Changing a minibinder against a DICT domain, one variant at a time

The target is a DICT domain-containing protein from Actinomycetota, and the binder is an 82-residue minibinder.

Target sequence: MRQASKSLLLEVSRHLERQAMSSTSSAVVLATFQNPRHLTPATVDRYSSLAAQAAFVGALGADMPAEPATGVRGATLEQGDPVLGEWDVAVIGPHFAGALVSRDLGDDGPDHDRRFSYVLTHDRTLAVQVACALMARV

Starting binder sequence: GKYRILEFIELSENIKDHVLVEAFQDLFDISEEEAKKLLKKYKKYKKKGLEVTDPLEKNGKKYLAKIFFKDELVVVRFVEIN

The two are predicted to dock like this:
């Protein structure tokens, strides 16, 4: 499993989000957030734009509001759920499928330099498995 | 095409150079110094694109990579070759 800084994984997550934007109204986007503080104004703006274009956008996390951004379905992950420790993004559309699955390594460095273990896949079978696991929690 | 895309990634062109260097290190399994040289080459050939001419091998498969600029993005694309 590879490792990357938060700065790099932000770019990877935006890469996946861009693919959802180009899929018009057909894509399903599911993402997990470690906690609500990661729903910055910039993230809320991006996810509202995604929800305006995609067929479905779900955001999962601890203490997640029911609608964390306009058009986005929020889902609260229960305590003890292994997904709580993950930062995941899954995008499934007719011409693109991809997923980022990552886990904070728990270091105490500067926020954007913190390290994550991660997998990025464009294999549709794997990406759909990730999306299904997240959707089951919505 | 006769090639199957194994992986691609699009990065904002405006990100800091050290993040691009990290991305190149990870994507190509190369040292920081080699990644810095690759970044210099990318910037020099940005408009035409940069092909990594030596086939790369990963998980028993061979592939060719391109690094190019499109729509304010740095695009790295890996295509499997037979």
């Amino acid at each position: 499993m590879r490792q990357a800084s938060k700065s790099l994984l932000l770019e990877v997550s935006r890469h996946l989000e861009r693919q959802a934007m180009s899929s018009t109204s057909s894509a399903v986007v599911l993402a997990t957030f470690q906690n609500p503080r990661h729903l910055t104004p910039a993230t809320v703006d991006r996810y509202s734009s995604l929800a305006a274009q995609a067929a479905f956008v779900g955001a999962l996390g601890a203490d997640m509001p029911a609608e964390p951004a306009t058009g986005v379905r929020g889902a609260t992950l229960e305590q003890g759920d292994p997904v709580l420790g993950e930062w995941d993004v899954a995008v499934i559309g007719p011409h693109f499928a991809g997923a980022l699955v990552s886990r904070d390594l728990g270091d105490d460095g500067p926020d954007h330099d913190r390290r994550f273990s991660y997998v990025l896949t464009h294999d549709r079978t794997l990406a759909v498995q990730v999306a299904c696991a997240l959707m089951a929690r919505v | 095409g006769k090639y199957r895309i194994l992986e691609f990634i699009e990065l904002s062109e405006n990100i800091k150079d050290h993040v691009l260097v990290e991305a190149f290190q990870d994507l190509f399994d190369i040292s920081e110094e080699e990644a810095k040289k690759l970044l210099k080459k990318y910037k020099k050939y940005k408009k035409k694109g940069l092909e990594v001419t030596d086939p790369l091998e990963k998980n028993g498969k061979k592939y060719l990579a391109k690094i190019f600029f499109k729509d304010e993005l740095v695009v790295v694309r890996f295509v499997e070759i037979n």

Every structure and every change in binding described here comes from a prediction model's assessment of the interface; nothing was measured in the lab.

1. Scoring L73P suggests much poorer binding to the target. Binder residue 73 sits on strand 4, where L73 packs against target R18. With P73 the model no longer settles on a confident placement, so no replacement contact can be read. A likely reason is that proline fits badly within a strand, because its backbone nitrogen has no hydrogen to share. The parent sequence keeps L73.

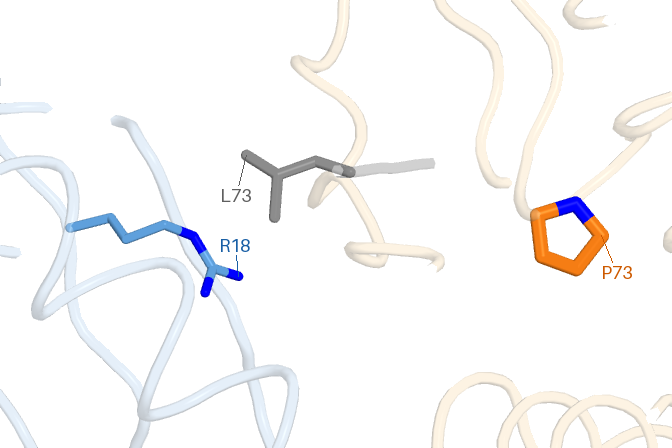
L73P in close-up, with the old side chain in gray, the new one in orange and target R18 in blue. Here and below, any dashes link polar atoms that lie close in one sampled model; some don't hold up in repeat predictions, and the text doesn't count them.

2. Per the model, binding after F8H + I9T, relative to the parent sequence, moves sharply downward. Both residues are on binder strand 1. F8 packs on target H15, Q19, F96 and H122, and I9 packs on target V12 and H15. The variant has no trustworthy pose. Both changes swap a greasy side chain for a more polar one, which probably suits these contacts less, though the pair cannot show which matters more. The parent sequence is unchanged.

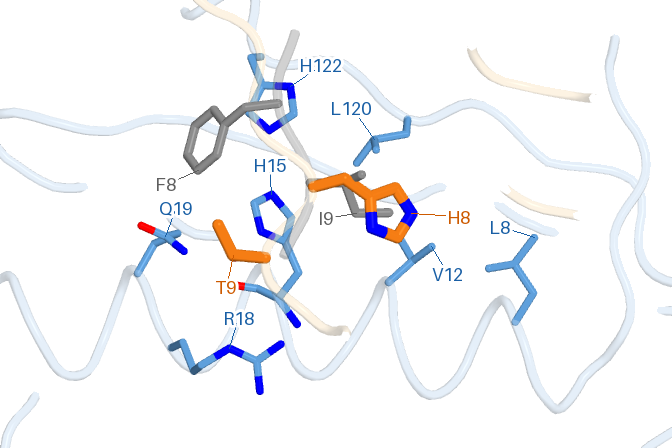
F8H + I9T beside target residues L8, V12, H15, R18, Q19, L120 and H122.

3. Introduce S12H + K58Q and what you get is a large predicted decline in binding. S12, in the loop after strand 1, makes a backbone H-bond to target E11. K58, on strand 2, lies near target R2, a residue of like charge. K58Q removes that repulsion, yet the binder's placement becomes uncertain. Perhaps the bulkier histidine is poorly accommodated at 12, but the two effects are not separated. Neither change is kept.

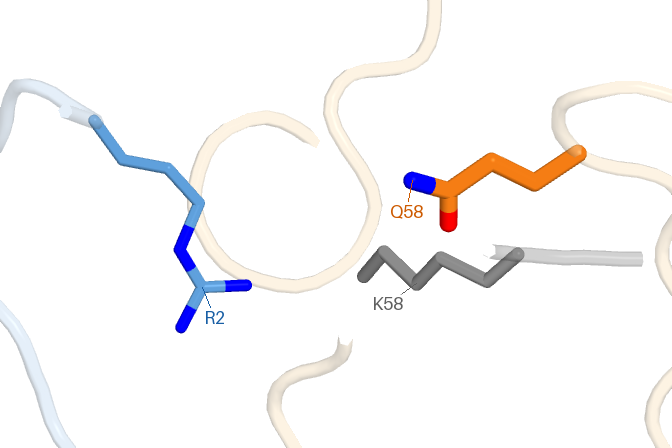
K58Q, drawn with target R2.

4. I9A, when placed in the parent sequence, unfavorably shifts predicted binding to the target, and by a wide margin. This change stands alone, so the loss belongs to position 9. I9 reaches target V12 and H15 from strand 1; alanine is still nonpolar but much smaller, and probably leaves that contact underfilled. The model cannot place the variant with confidence. I9 stays.

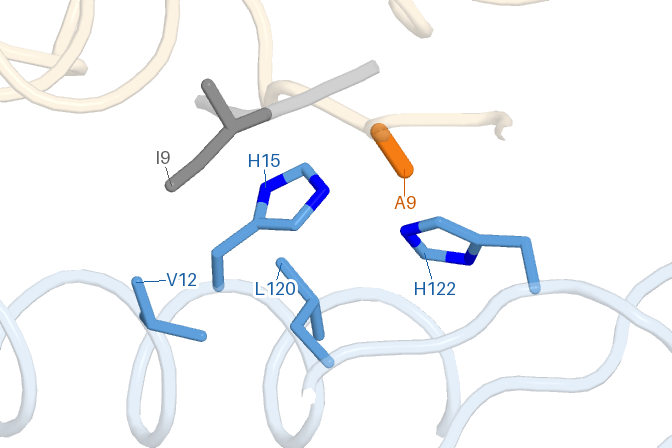
I9A, with target V12, H15, L120 and H122 around it.

5. The interface with the target after I9A + E22L is plausibly much less stable, according to the model. I9A is already harmful by itself, so the share due to E22L is unclear. E22, on helix 1, H-bonds to the side chain and backbone of target S5, packs on S5 and L8, and forms a salt bridge with R115. Leucine has no charge to offer R115. No reliable pose emerges, and the parent sequence stands.

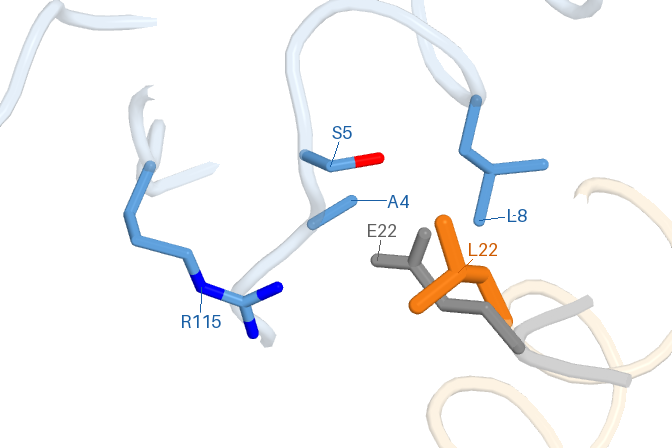
E22L near target A4, S5, L8 and R115.

6. Scoring I9R + V19L suggests far poorer binding to the target. I9 packs on target V12 and H15; V19, on helix 1, packs on target S7 and L8. Arginine puts a long, charged side chain where a nonpolar one sat, a likely source of trouble, while V19L is a milder swap between nonpolar residues. The pair still cannot assign blame, and the predicted pose is not dependable. Both original residues remain.

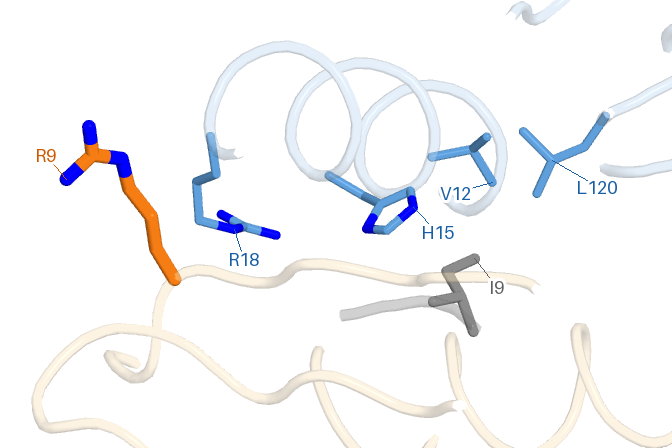
I9R, drawn with target V12, H15, R18 and L120.

7. Per the model, binding after E10K + I15M, relative to the parent sequence, moves steeply downward. E10, on strand 1, makes backbone H-bonds to target H15 and R18, while its side chain forms a salt bridge with R18 and an H-bond to Q19. I15, in a loop, packs on target E11. Lysine would set positive charge against positive R18, a plausible cause of the lost confidence in the pose. The contribution of I15M is unknown, and neither change carries forward.

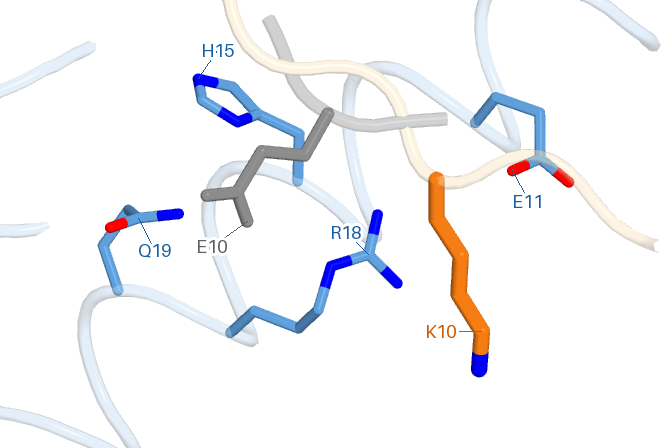
E10K facing target E11, H15, R18 and Q19.

8. Introduce I9L + E22Y and what you get is a large predicted decline in binding. Leucine is close to isoleucine in size and greasiness but differs in shape. Tyrosine keeps a polar group at 22 yet gives up the negative charge that pairs with target R115, which may be the heavier cost. The model offers no firm pose to test that idea, and the parent sequence is retained.

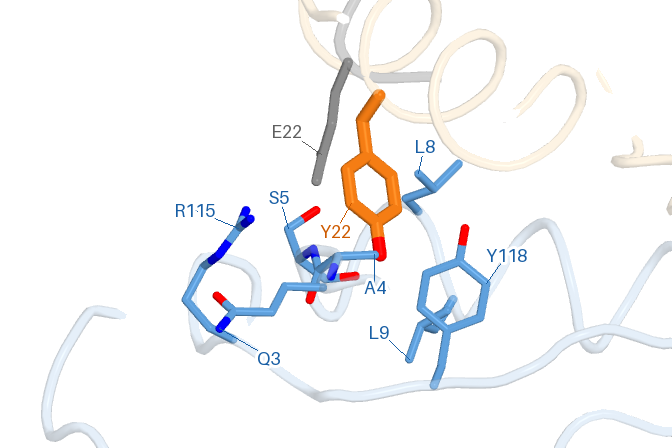
E22Y among target residues Q3, A4, S5, L8, L9, R115 and Y118.

9. L73M, when placed in the parent sequence, favorably shifts predicted binding to the target. On strand 4, M73 packs on target R18 just as L73 did. Elsewhere, binder S12 gains an H-bond to target E11 beyond its existing backbone one. Methionine's flexible, nonpolar side chain evidently fits here, but the contacts at 73 barely differ, so they do not fully explain the gain. M73 joins the parent sequence.

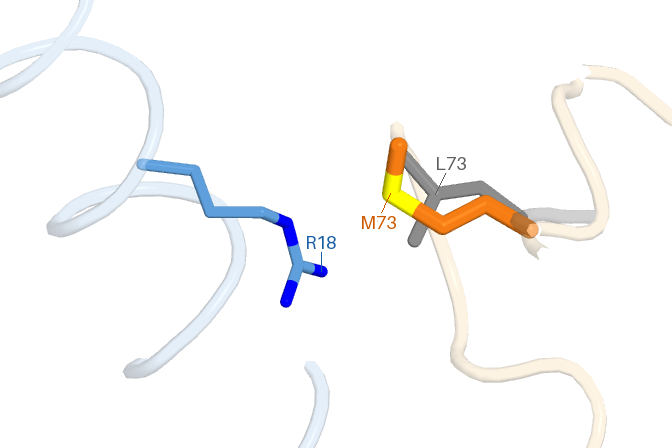
L73M against target R18.

10. The interface with the target after E10D + S12A is plausibly much less stable, by the model's reckoning. Aspartate keeps the negative charge of E10 but is shorter, so it may not reach target R18 and Q19 as well. Alanine cannot make the side-chain H-bond that S12 offers target E11. Either loss could matter, and without a confident pose the two cannot be told apart. E10 and S12 stay.

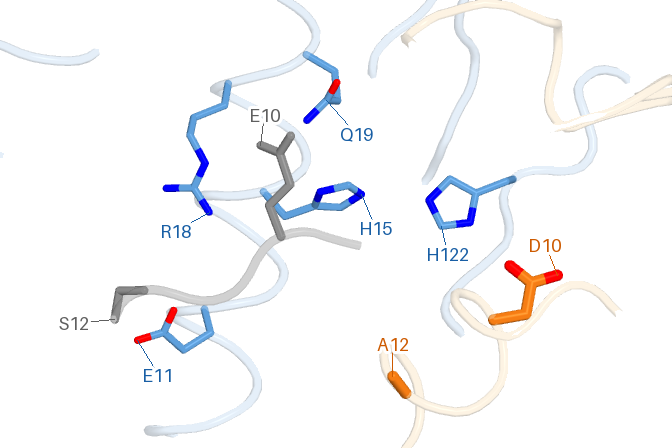
E10D + S12A, with target E11, H15, R18, Q19 and H122.

11. Scoring F8W + D26N suggests better binding to the target. W8 still packs on target H15, Q19 and F96 and adds H122, keeping a backbone H-bond to H122 but not the one to H15. On helix 1, N26 gives up D26's salt bridge with target R2, keeps its H-bond to Y118, packs on L8 and Y118, and H-bonds to the backbone of Q3. Tryptophan's larger aromatic surface may help, but the credit is shared. Both changes enter the parent sequence.

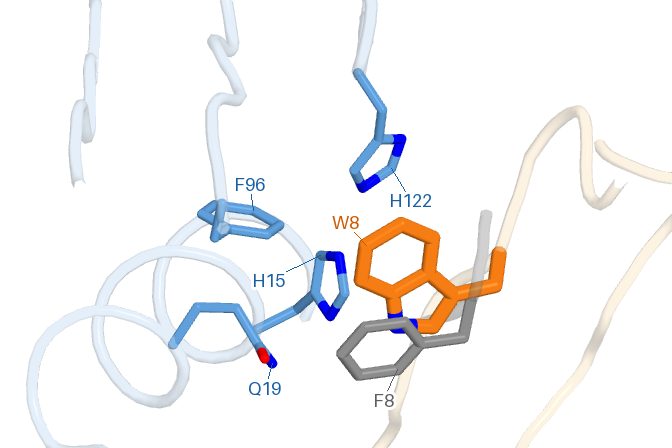
F8W, drawn with target H15, Q19, F96 and H122.

12. Per the model, binding after V19F + E22Y, relative to the parent sequence, moves far downward. V19 packs on target S7 and L8 from helix 1, and phenylalanine may be too bulky for that spot. E22Y again removes the charge facing target R115, this time with a different partner change. The binder's placement is once more unreliable, so the damage cannot be divided between them. V19 and E22 are kept.

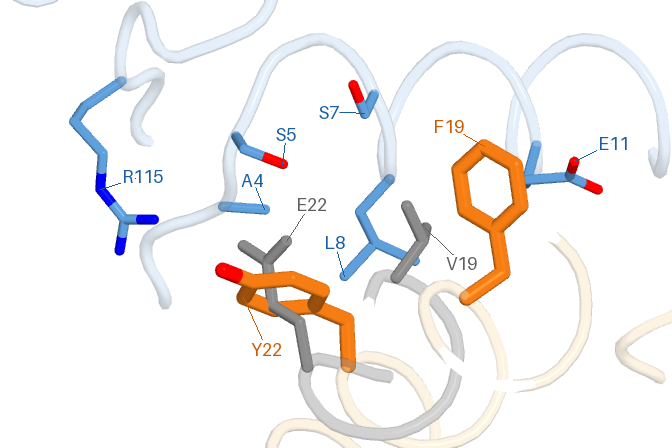
V19F + E22Y near target A4, S5, S7, L8, E11 and R115.

13. Introduce E13P + F68Q and what you get is a large predicted improvement in binding. Neither residue, E13 in a loop or F68 on strand 3, has a steady target contact before or after. Nearby, binder E7 now packs on target L120, while W8 loses its backbone H-bond to H122. These small shifts do not account for so large a gain; any benefit may come through the binder's own fold, which remains a guess. P13 and Q68 are carried forward together.

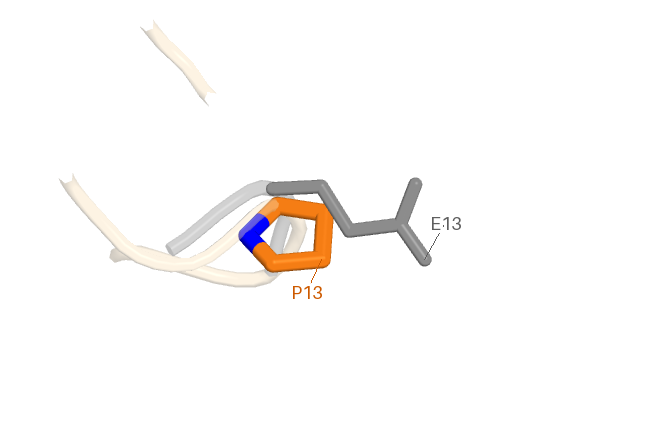
E13P, at a position with no target residue close enough to draw.

14. M73V, when placed in the parent sequence, leaves predicted binding to the target about where it was. V73 still packs on target R18, and binder E10 now packs there too. Valine is shorter than methionine but equally nonpolar, which is probably enough for this contact. With no clear advantage, M73 remains.

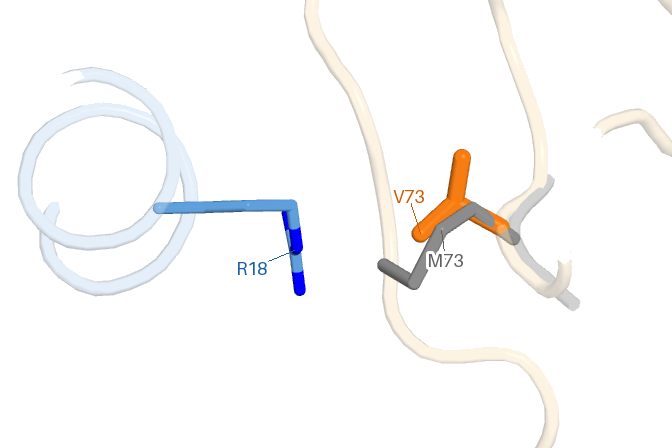
M73V beside target R18.

15. The interface with the target after E10V + E22V is plausibly far less stable, the model indicates. In the current parent sequence, E10 H-bonds to target Q19 and makes backbone H-bonds to H15 and R18, while E22 holds S5 and R115. Valine can supply neither a charge nor a side-chain H-bond, so both sites likely lose their polar partners. The pose is not credible enough to say which loss dominates. Both glutamates stay.

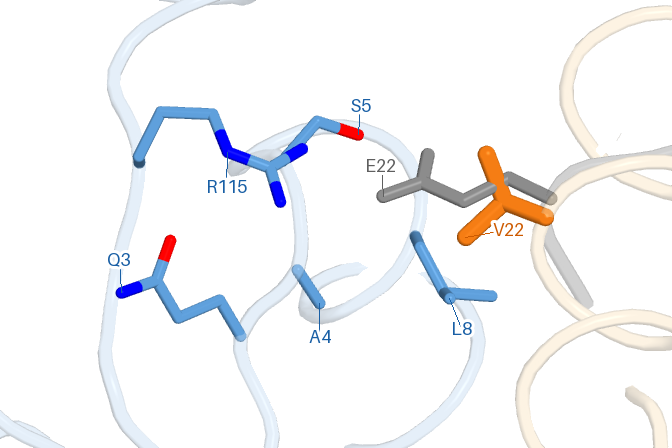
E22V, with target Q3, A4, S5, L8 and R115.

16. Scoring I9T + I15V suggests much poorer binding to the target. Here the contacts remain readable. T9 keeps target H15 but loses V12, whereas V15 still packs on E11. Binder E7 trades its H-bond to H122 for a salt bridge with R2, W8 regains a backbone H-bond to H122, and E10 packs on H15. Those gains do not rescue the variant; threonine's smaller, more polar side chain is a reasonable suspect. The parent sequence keeps both isoleucines.

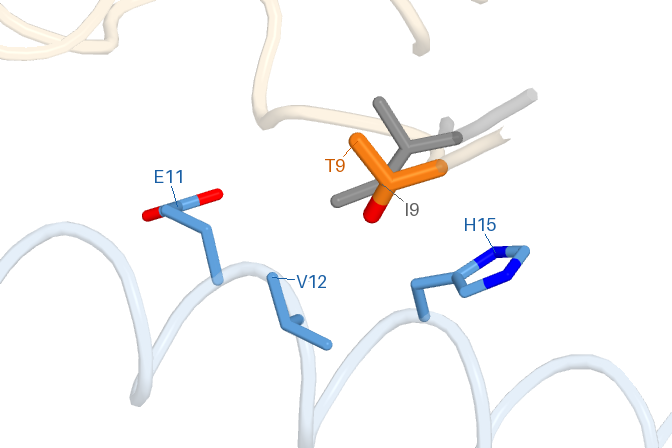
I9T, drawn with target E11, V12 and H15.

17. Per the model, binding after E22D + N26R, relative to the parent sequence, moves strongly downward. Aspartate preserves the charge at 22 but is shorter. N26 H-bonds to target Y118 and packs on it, with a backbone H-bond to R2; arginine would bring a positive charge close to that positive residue. Repulsion is a plausible factor, but the pose is uncertain and the changes came together. E22 and N26 are retained.

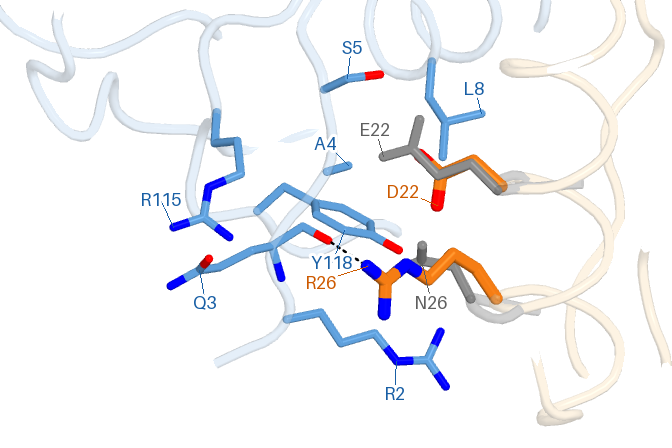
E22D + N26R among target R2, Q3, A4, S5, L8, R115 and Y118.

18. Introduce M73L and what you get is essentially no shift in predicted binding. This restores the starting residue within the current parent sequence, and L73 packs on target R18 as M73 does. The earlier benefit of methionine over leucine therefore does not clearly persist in this background, and the contacts do not say why. M73 is kept.

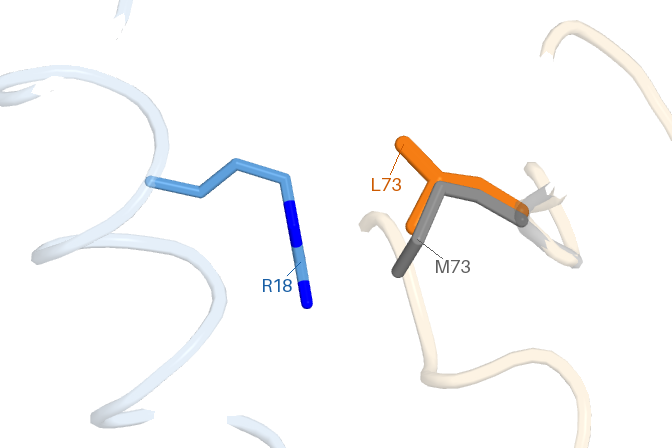
M73L next to target R18.

19. E7V + E22L, when placed in the parent sequence, unfavorably shifts predicted binding to the target by a large margin. V7 loses E7's H-bond to target H122 and only grazes L120. L22 loses the H-bonds to S5 and the salt bridge with R115, with just slight contact left to S5 and L8. W8 gains backbone H-bonds to H15 and H122, but V19 lets go of L8 and N26 no longer packs on Y118. Losing two charged, H-bonding side chains likely outweighs the gains. Neither change is adopted.

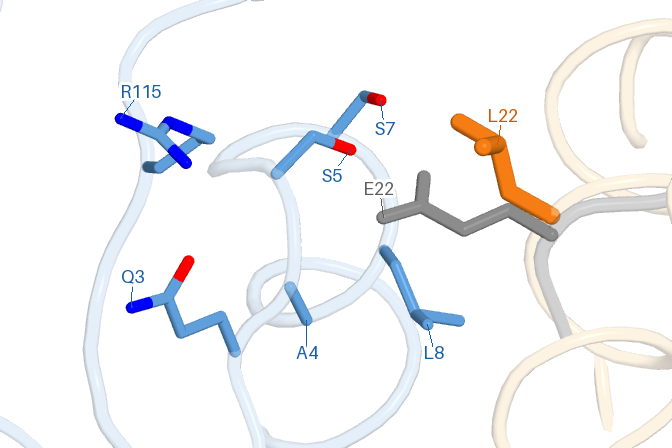
E22L, with target Q3, A4, S5, S7, L8 and R115.

The overall best is the parent sequence formed at the thirteenth variant, carrying F8W, E13P, D26N, F68Q and L73M. Its predicted binding is far better than the starting design's.

Final binder sequence: GKYRILEWIELSPNIKDHVLVEAFQNLFDISEEEAKKLLKKYKKYKKKGLEVTDPLEKNGKKYLAKIQFKDEMVVVRFVEIN

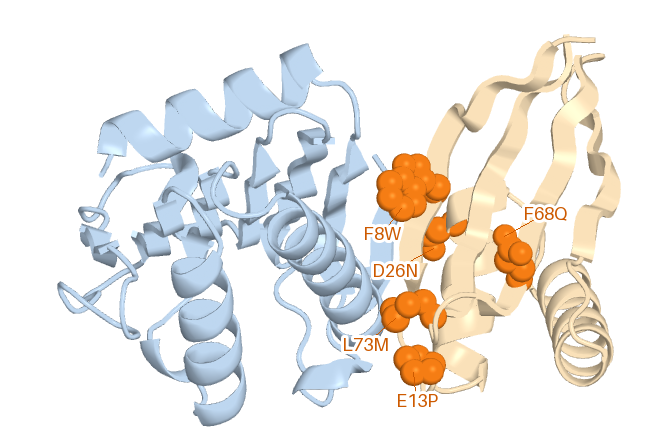
The whole final complex, with the target in pale blue, the binder in pale orange and the changed side chains as orange spheres.

What this target wants from a binder, as far as the predictions go, is a first strand and first helix that combine nonpolar packing with well-placed negative charge. At position 9 they favor isoleucine against target V12 and H15: alanine alone is costly, and threonine, arginine and leucine all appear in losing pairs. At position 8 a large aromatic looks suitable beside H15, Q19, F96 and H122, although tryptophan was tested only alongside D26N.

The predictions also favor glutamate at 10, near target R18 and Q19, and at 22, near S5 and R115. Every replacement tried at either site accompanies a large loss, including the shorter aspartate, but always with a second change, so the exact cost of each is open. Serine at 12, isoleucine at 15 and valine at 19 are likewise best left alone until tested singly. At 26, asparagine is compatible with good predicted binding, while arginine near R2 looks risky.

Position 73 is more forgiving: leucine, methionine and valine all pack on target R18, and only proline is clearly disfavored. Finally, positions 13 and 68 are a reminder that residues without target contacts can still matter, even when the contacts cannot explain how.